The target is the putative tRNA (cytidine(34)-2'-O)-methyltransferase from Bacteria.

Target sequence: MKIILFKPEIPQNTGNIIRTCCVTNSNLSIVTPSSFSFSQRQLKRASLDYLKFEIEKIDDLEKYLENKDNFYFFSSKAKQLYTEVDYNKDSILIFGNETSGLPDVFFKKYSDKFVTIPMKENERCLNLSNSVSIGLYEALRQNNFSF

Starting minibinder sequence: MRPEERAQELLQEIEEERRRRPGESAELDLLADLEFLLFIMTLLYEAYKAGRPGPEAHSPEQEAAVEREMAERVEEYRRRFERIAAALQ

Structure prediction before any mutation:
Amino acid sequence: MKIILFKPEIPQNTGNIIRTCCVTNSNLSIVTPSSFSFSQRQLKRASLDYLKFEIEKIDDLEKYLENKDNFYFFSSKAKQLYTEVDYNKDSILIFGNETSGLPDVFFKKYSDKFVTIPMKENERCLNLSNSVSIGLYEALRQNNFSF
Amino acid sequence: MRPEERAQELLQEIEEERRRRPGESAELDLLADLEFLLFIMTLLYEAYKAGRPGPEAHSPEQEAAVEREMAERVEEYRRRFERIAAALQ
């Protein structure tokens, strides 16, 4: 599986997600703001050579997705449940940032790719790292937990 | 001082420098980049120190090598911070 975080803002959430990706043999990519100047090589250097975990930098999410077909955006705006879609081993799960979520332009362009984690009525506050774990483990469940 | 403690000190210094200077500039963007990269490194080092996910154990030599790499990276990031902060003066 691949997890994409859209412009994450809270480092602790990203850290918890890194741990989840490590234990599930999942890949992590981060969509950065256009003002970020660091290279993919600088991000690899921050990951320390001995730890063997790489984080991919994505500059343009829409361009990245042009040749992908199994990807889903997790958002409270969606009506489709995250359990109602089919995941494969190469599925891409995309999560918005902690304060503003995902841009509305993505909802308009990719509306059939939006899914939600159901919650009790009028509860819309799941921590980002919890949302990632819930979505990832449903995708893993559908794939028989083949790590 | 241990490398992870020096890293946390540097993170605090970067955050303070950014907080003192509201607005936008190329230098502030570089500080935000550096803060994020340094934070990712500290999280991965913390996970390593707590026992990596998976069955692998690590030797005293491997632990020393990782600690040395951490220390070198923190010093590299401190030098970059100092150059950026000097440019903000």

All structures were generated by a model and all effects on binding were predicted by scoring those modelled interfaces, so nothing here was measured.

The first mutant carried A65V+Y77F, both on the binder's third helix. Predicted affinity was essentially unchanged, and the starting design remained the parent sequence. Neither the start nor the mutant had a well-defined pose on the target, so no contact could be assigned to either position, before or after. Both replacements were conservative: one enlarged a small apolar side chain, the other removed a hydroxyl from an aromatic ring. The result says little about either site.

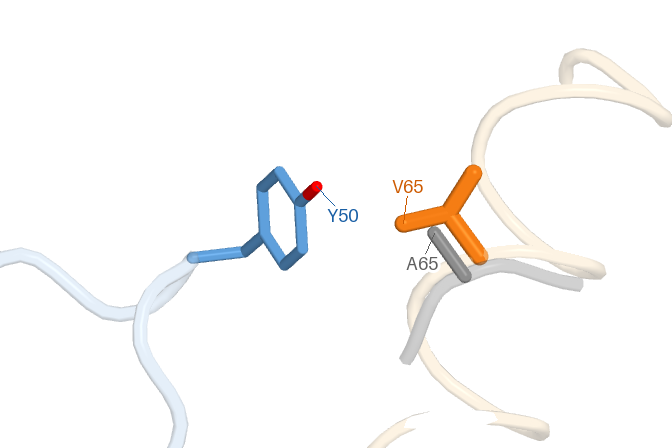
Close-up of A65V, with the old side chain in gray, the new one in orange and the target's Y50 in blue. These views use one predicted model apiece and draw its polar contacts as dashes; the description keeps to bonds found in a majority of the models.

L44Y+R73L changed one residue on helix 2 and one on helix 3. This mutant was a far better predicted binder than the start and became the parent sequence. It was also the first with a clearly defined pose: binder Y44 packed against S47 and L51 of the target, and binder L73 lay against target R45. A tyrosine offers a broad aromatic face to such a surface, which may have helped, but the two replacements were made together and their shares cannot be separated.

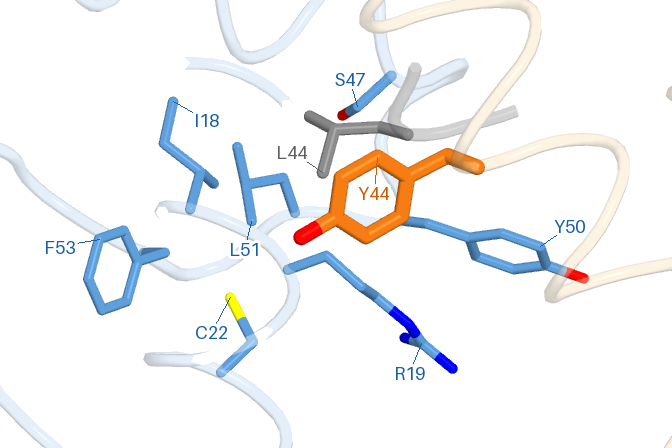
Close-up of L44Y, with target residues I18, R19, C22, S47, Y50, L51 and F53.

The next mutant combined E35G+L37I+Y44A on helix 2 with L73A on helix 3. It was predicted to be very harmful, and the parent sequence was kept. In the parent, E35 had packed on target P11 and Q12 and hydrogen-bonded to Q12, L37 had touched Q42 and A46, Y44 had covered S47 and L51, and L73 had met R45. The mutant had no reliable pose, so none of these contacts could be traced in it. Three of the four side chains were cut back to alanine or glycine, and the loss of contact surface probably contributed, though no single position can be blamed.

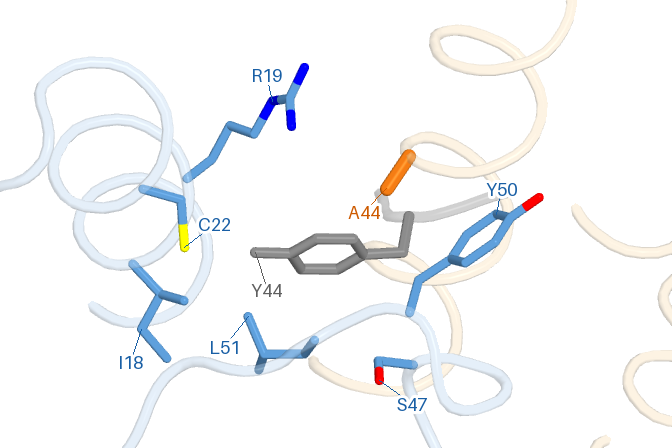
Close-up of Y44A, with target residues I18, R19, C22, S47, Y50 and L51.

L43A+Y44F altered two neighbors on helix 2. Predicted affinity increased, and the mutant became the parent sequence. L43 had packed on target R19, whereas A43 sat against P11 and T14. F44 kept the contacts with S47 and L51 and added I18, F53 and I55. The binder shifted on the target, and its F36 moved from P11 and T14 to I30 and T32. The smaller side chain at 43 may have allowed a closer fit, but the shift and the paired replacements leave this uncertain.

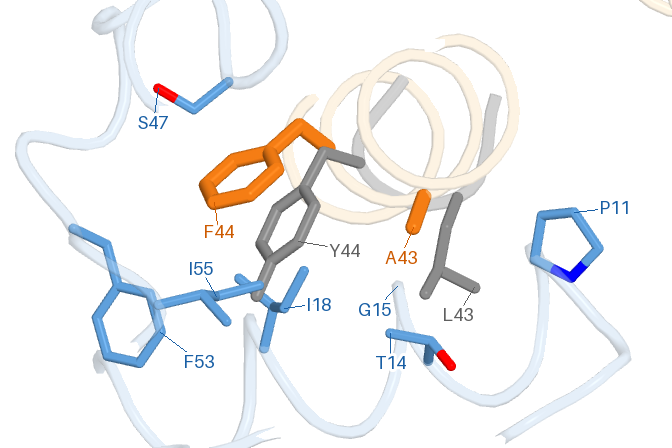
Close-up of L43A and Y44F, with target residues P11, T14, G15, I18, S47, F53 and I55.

L37Q+F39E placed polar side chains at two apolar positions of helix 2. The mutant underperformed the parent sequence in silico by a wide margin and was not carried forward. F39 had been buried among P8, E9, I10, P11 and T14 of the target; E39 instead packed on Q12 and formed a salt bridge with R19. Q37 kept only weak contact with Q42 and A46, and lost F38. The pose also moved. The new salt bridge apparently did not repay the apolar packing that was given up.

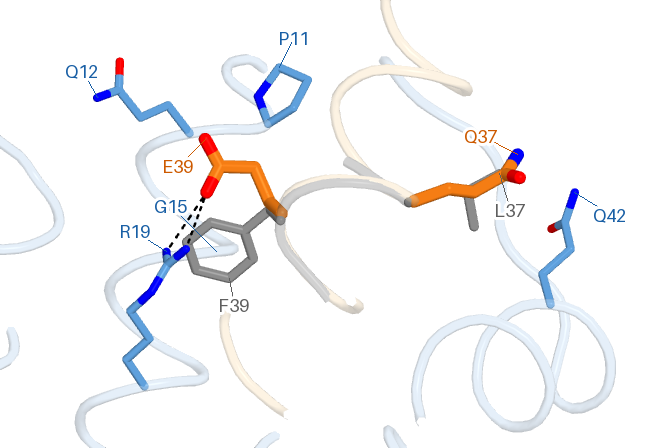
Close-up of L37Q and F39E, with target residues P11, Q12, G15, R19 and Q42.

In M41D+F44Y+L73R, an acid replaced methionine and a hydroxyl returned to the ring at 44, both on helix 2, while arginine returned to helix 3. The mutant was a better predicted binder and became the parent sequence. Y44 still packed on target I18, L51, F53 and I55, lost S47, and gained a hydrogen bond to the backbone of F53. D41 gave up M41's contact with L48 for a slight one with R45. R73 brought a positive charge close to that same arginine, which looks unfavorable. The added hydrogen bond at 44 is a plausible source of the gain, but it was not tested alone.

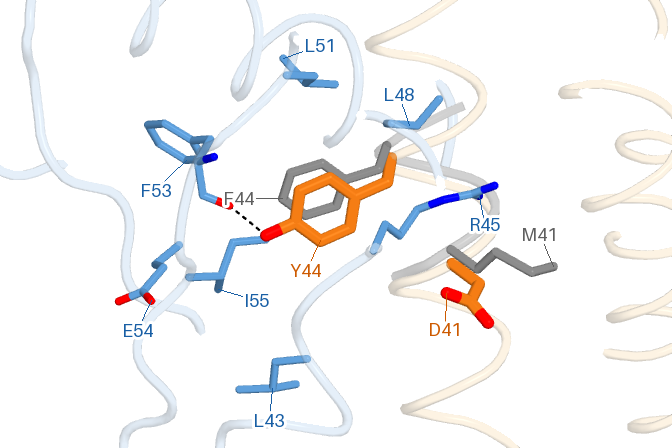
Close-up of M41D and F44Y, with target residues L43, R45, L48, L51, F53, E54 and I55.

D41Y+A43E followed, again on helix 2. Predicted affinity decreased sharply, and the parent sequence stood. On paper the mutant gained contacts: Y41 packed on target A46, S47 and L48, and E43 formed a salt bridge with R19. Against this, A43's packing on P11 and T14 disappeared, binder L11 no longer touched P11, and binder F39 lost P8. A bulky charged side chain may simply suit this close-packed spot poorly, although Y41 could have contributed as well.

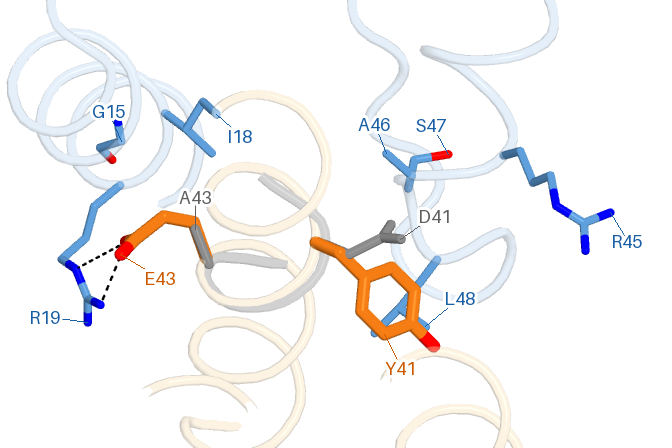
Close-up of D41Y and A43E, with target residues G15, I18, R19, R45, A46, S47 and L48.

T42S+E46R was a milder pair on the same helix. It was a poorer predicted binder than the parent sequence, which was retained. S42 kept the contact that T42 had made with target P11. R46 kept E46's packing on Q12, reached G15 as well, and hydrogen-bonded to N16. The listed contacts therefore do not explain the decrease; if anything, they suggest a small gain.

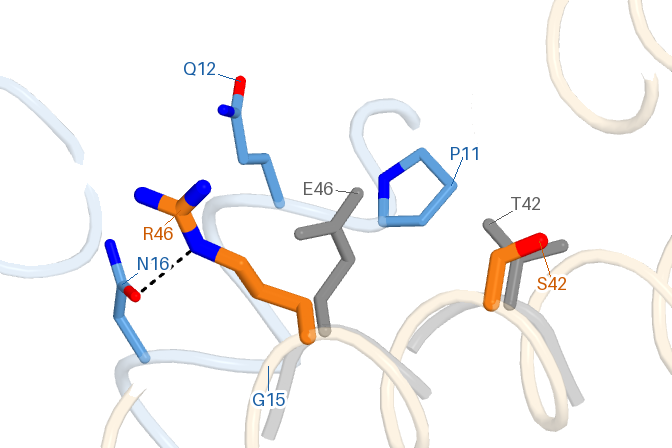
Close-up of T42S and E46R, with target residues P11, Q12, G15 and N16.

The mutant F36Y+F39L+I40A+R73K changed three helix 2 residues and one on helix 3. It was predicted to be severely harmful, and the parent sequence was unchanged. Binder F36 had packed on target I30, T32, F36, F38 and L43; F39 had filled the site formed by P8, E9, I10, P11 and T14; I40 had touched L43; and R73 had stood near R45. The mutant gave no trustworthy pose. R73K preserved the positive charge, so the cause more likely lay among the helix 2 replacements, but which of them mattered is unknown.

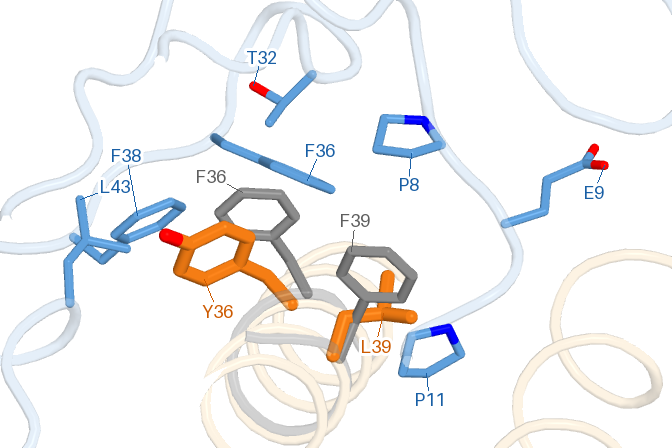
Close-up of F36Y and F39L, with target residues P8, E9, P11, T32, F36, F38 and L43.

E46F+P53L+A65R spanned helix 2, the following loop and helix 3. The mutant outperformed the parent sequence in silico and replaced it. E46 had packed only on target Q12, while F46 covered both P11 and Q12. P53 had made no steady contact, but L53 packed on R19, Y50 and L51. R65 made only a faint contact with A46. The backbones of binder A47 and G51 also gained hydrogen bonds to R19. The added apolar surface at 46 and 53 probably helped, in proportions that cannot be assigned.

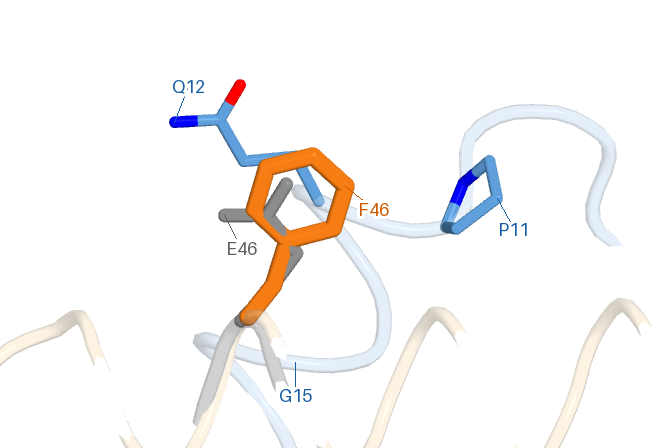
Close-up of E46F, with target residues P11, Q12 and G15.

With A43L+F46E, a larger side chain entered at 43 and the earlier glutamate returned at 46. The mutant was a far poorer predicted binder, so the parent sequence was kept. A43 had packed on target P11 and T14, and F46 on P11 and Q12; no dependable pose remained in which to look for replacements. Earlier parents had carried L43 or E46 with a defined pose, though never both in this background. The combination may have cost both close fit and apolar cover near P11.

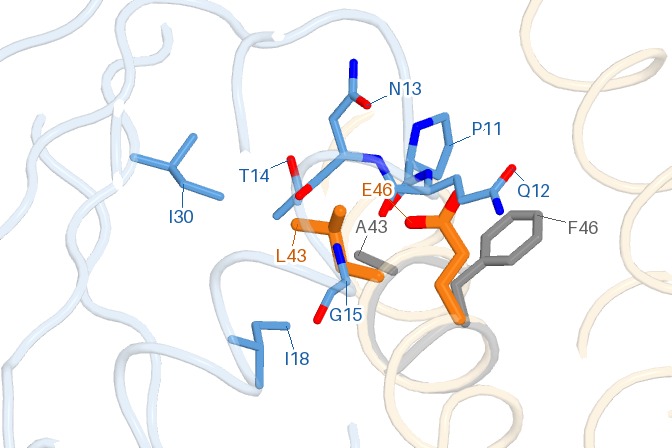
Close-up of A43L and F46E, with target residues P11, Q12, N13, T14, G15, I18 and I30.

L38A+F46S+A57L touched helix 2 twice and the loop before helix 3 once. Predicted affinity decreased, and the parent sequence remained. S46 still met target Q12 but lost P11, consistent with its small polar side chain covering less than phenylalanine. L57 only grazed Y50, on which A57 had packed. Position 38 had no steady target contact before or after. Binder F36 also lost K57, while Y44 gained S47, so F46S is a likely contributor but not a proven one.

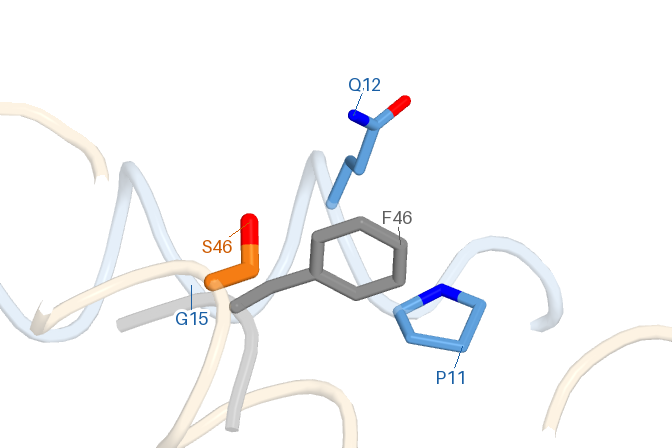
Close-up of F46S, with target residues P11, Q12 and G15.

Y44R+A47Q on helix 2 were joined by L53E+E56V in the loop. This mutant was predicted to be strongly harmful and was not adopted. Y44 had packed on target I18, L48, L51, F53 and I55; R44 kept only L51, along with the hydrogen bond to the backbone of F53. Q47 still touched G15, I18 and R19, but lost L51 and the backbone hydrogen bond to R19. E53 lost all of L53's contacts. Position 56 had barely met the target to begin with. Losing aromatic and apolar packing at 44 and 53 together fits the size of the drop.

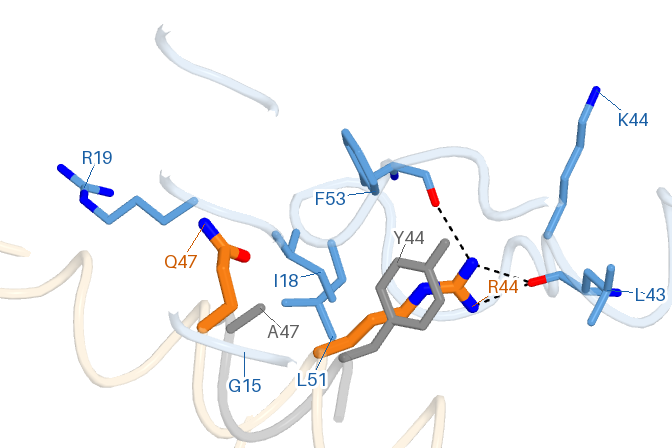
Close-up of Y44R and A47Q, with target residues G15, I18, R19, L43, K44, L51 and F53.

T42I+A43E returned to the middle of helix 2. The mutant fell far below the parent sequence in predicted affinity, and the parent was kept. T42 had packed on target P11, and A43 on P11 and T14. The mutant had no clear pose, so the fate of those contacts is unknown. Both new side chains were larger, and A43E also introduced a charge, which may have been hard to accommodate beside P11; the pair does not show which replacement did the damage.

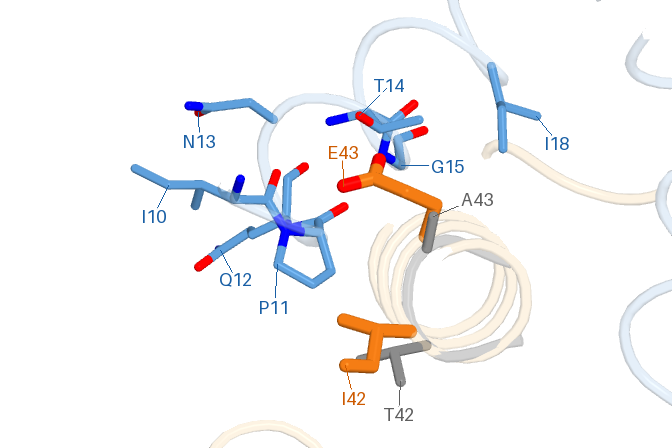
Close-up of T42I and A43E, with target residues I10, P11, Q12, N13, T14, G15 and I18.

D33S+T42M on helix 2 and R73K on helix 3 formed the next mutant. It was a much poorer predicted binder, leaving the parent sequence in place. D33 had hydrogen-bonded to target S34 and packed on target F36, T42 had touched P11, and R73 had lain against R45 despite their like charges. Again the pose was too uncertain to read. Serine is shorter than aspartate and uncharged, so the contacts at 33 may have weakened, but T42M was an equally possible cause.

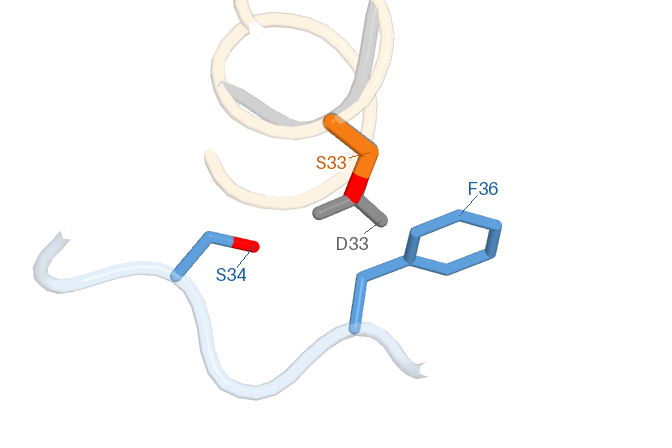
Close-up of D33S, with target residues S34 and F36.

F36E+A47V+A57I gave a poorer predicted binder, and the parent sequence was retained. Binder F36 had packed on target I30, T32, F38 and K57. E36 held on to T32 and F38 and hydrogen-bonded to S34, but lost I30 and K57. V47 kept its backbone hydrogen bond to R19 and most of A47's packing, while I57 lost A57's contact with Y50. Exchanging an aromatic ring for a charged side chain probably cost apolar packing at 36, though the other two replacements may have added to the loss.

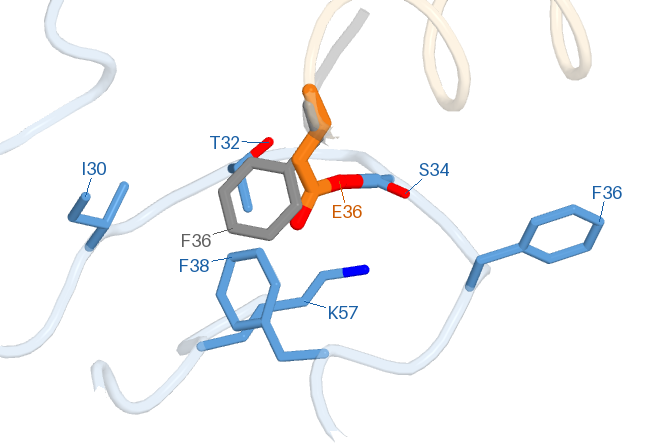
Close-up of F36E, with target residues I30, T32, S34, F36, F38 and K57.

E15A+R52P+E72Q+R73L spread replacements over helix 1, the loop and helix 3. The mutant was predicted to be helpful and became the parent sequence. Positions 15 and 72 made no steady target contact before or after, and position 52 only brushed R19 in both cases. L73 packed on target L43 and R45, where R73 had placed a like charge beside R45. Removing that repulsion is a reasonable explanation. Binder D33 also gained hydrogen bonds to S35 and to the backbones of S35 and F36, so the credit remains shared.

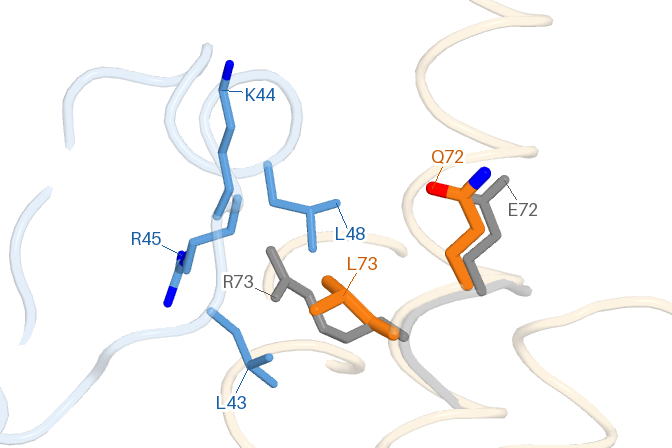
Close-up of E72Q and R73L, with target residues L43, K44, R45 and L48.

F39L+D41N left predicted affinity about where it was, and the parent sequence was not replaced. L39 kept target P8, E9 and P11 but lost I10 and T14. N41 touched Q42, L43, K44 and R45 only lightly, and the salt bridge of D41 with R41 and R45 was gone. D33 exchanged its hydrogen bonds to S35 and the nearby backbone for packing on F38. Leucine is still apolar, which may be why the change at 39 was tolerated.

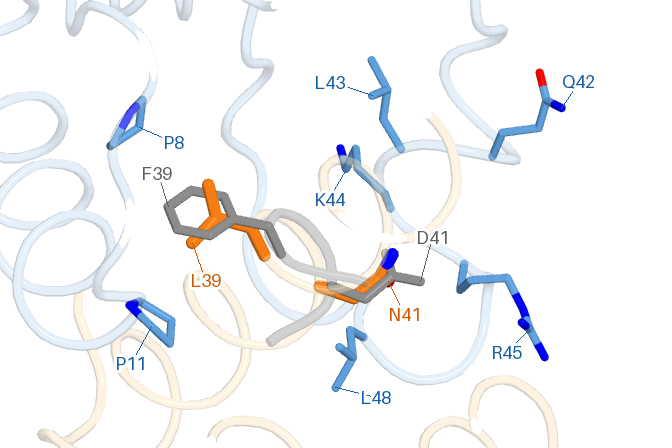
Close-up of F39L and D41N, with target residues P8, P11, Q42, L43, K44, R45 and L48.

F46Y+E56V was likewise predicted to be harmless, with no meaningful change, and the parent sequence stayed. Y46 packed on target P11 and Q12 just as F46 had, and position 56 lacked steady contact either way. An aromatic ring was preserved at 46, so the added hydroxyl seems to have mattered little.

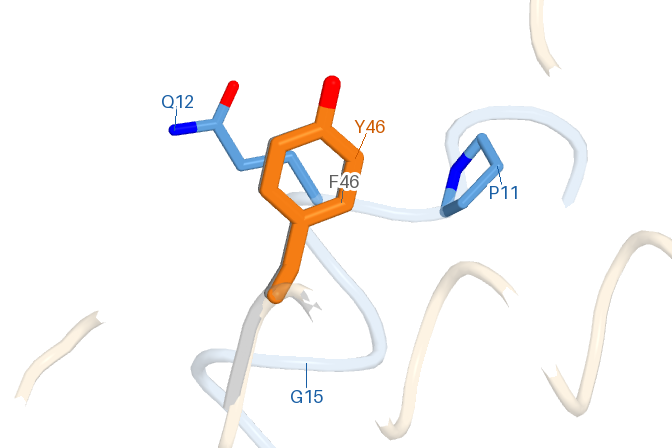
Close-up of F46Y, with target residues P11, Q12 and G15.

The best design overall was therefore the mutant that had introduced E15A+R52P+E72Q+R73L, a far better predicted binder than the start and one with a confidently modelled interface.

Final minibinder sequence: MRPEERAQELLQEIAEERRRRPGESAELDLLADLEFLLFIDTAYYFAYKAGPLGPEAHSPEQEARVEREMAQLVEEYRRRFERIAAALQ

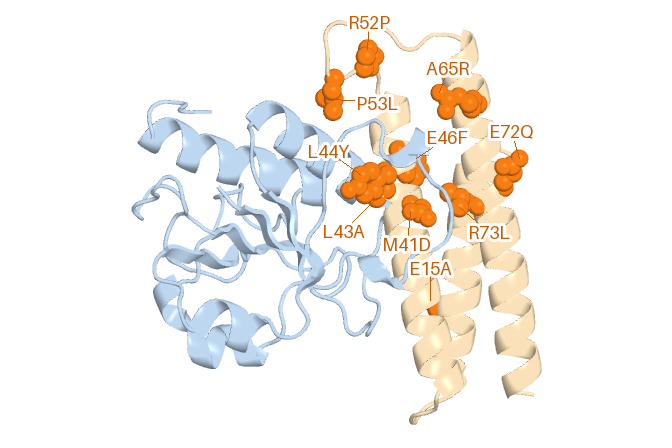
The whole final complex, with the target in pale blue, the binder in pale orange and the side chains that differ from the start shown as orange spheres.

The predictions favor a binder that meets this target mainly through its second helix, with support from the following loop and helix 3. Position 44 carries the broadest apolar contact and favors an aromatic side chain; tyrosine adds a hydrogen bond to the backbone of target F53. Position 39 favors a sizeable apolar residue against P8, E9 and P11, with leucine tolerated in one pairing. Position 36 appears to favor phenylalanine, and position 46 an aromatic ring over P11 and Q12.

Size matters too. Alanine is favored at 43, beside P11 and T14, since every mutant that enlarged it there fared much worse, though always with a second replacement. Threonine seems best kept at 42, and alanine at 47, where the backbone hydrogen-bonds to R19. In the loop, leucine at 53 adds useful packing. Aspartate at 33 suits the polar stretch S34 to F36. Aspartate at 41 can pair with R41 and R45, but its loss was tolerated. Leucine at 73 avoids a like charge near R45, yet arginine also appeared in an improved mutant, so that preference is weaker.

What the predictions advise against is trading apolar packing for charge. Glutamate at 39 or 43 gained a salt bridge with target R19, and both mutants still fell sharply. A new polar contact is best added where it leaves the apolar core of the interface intact.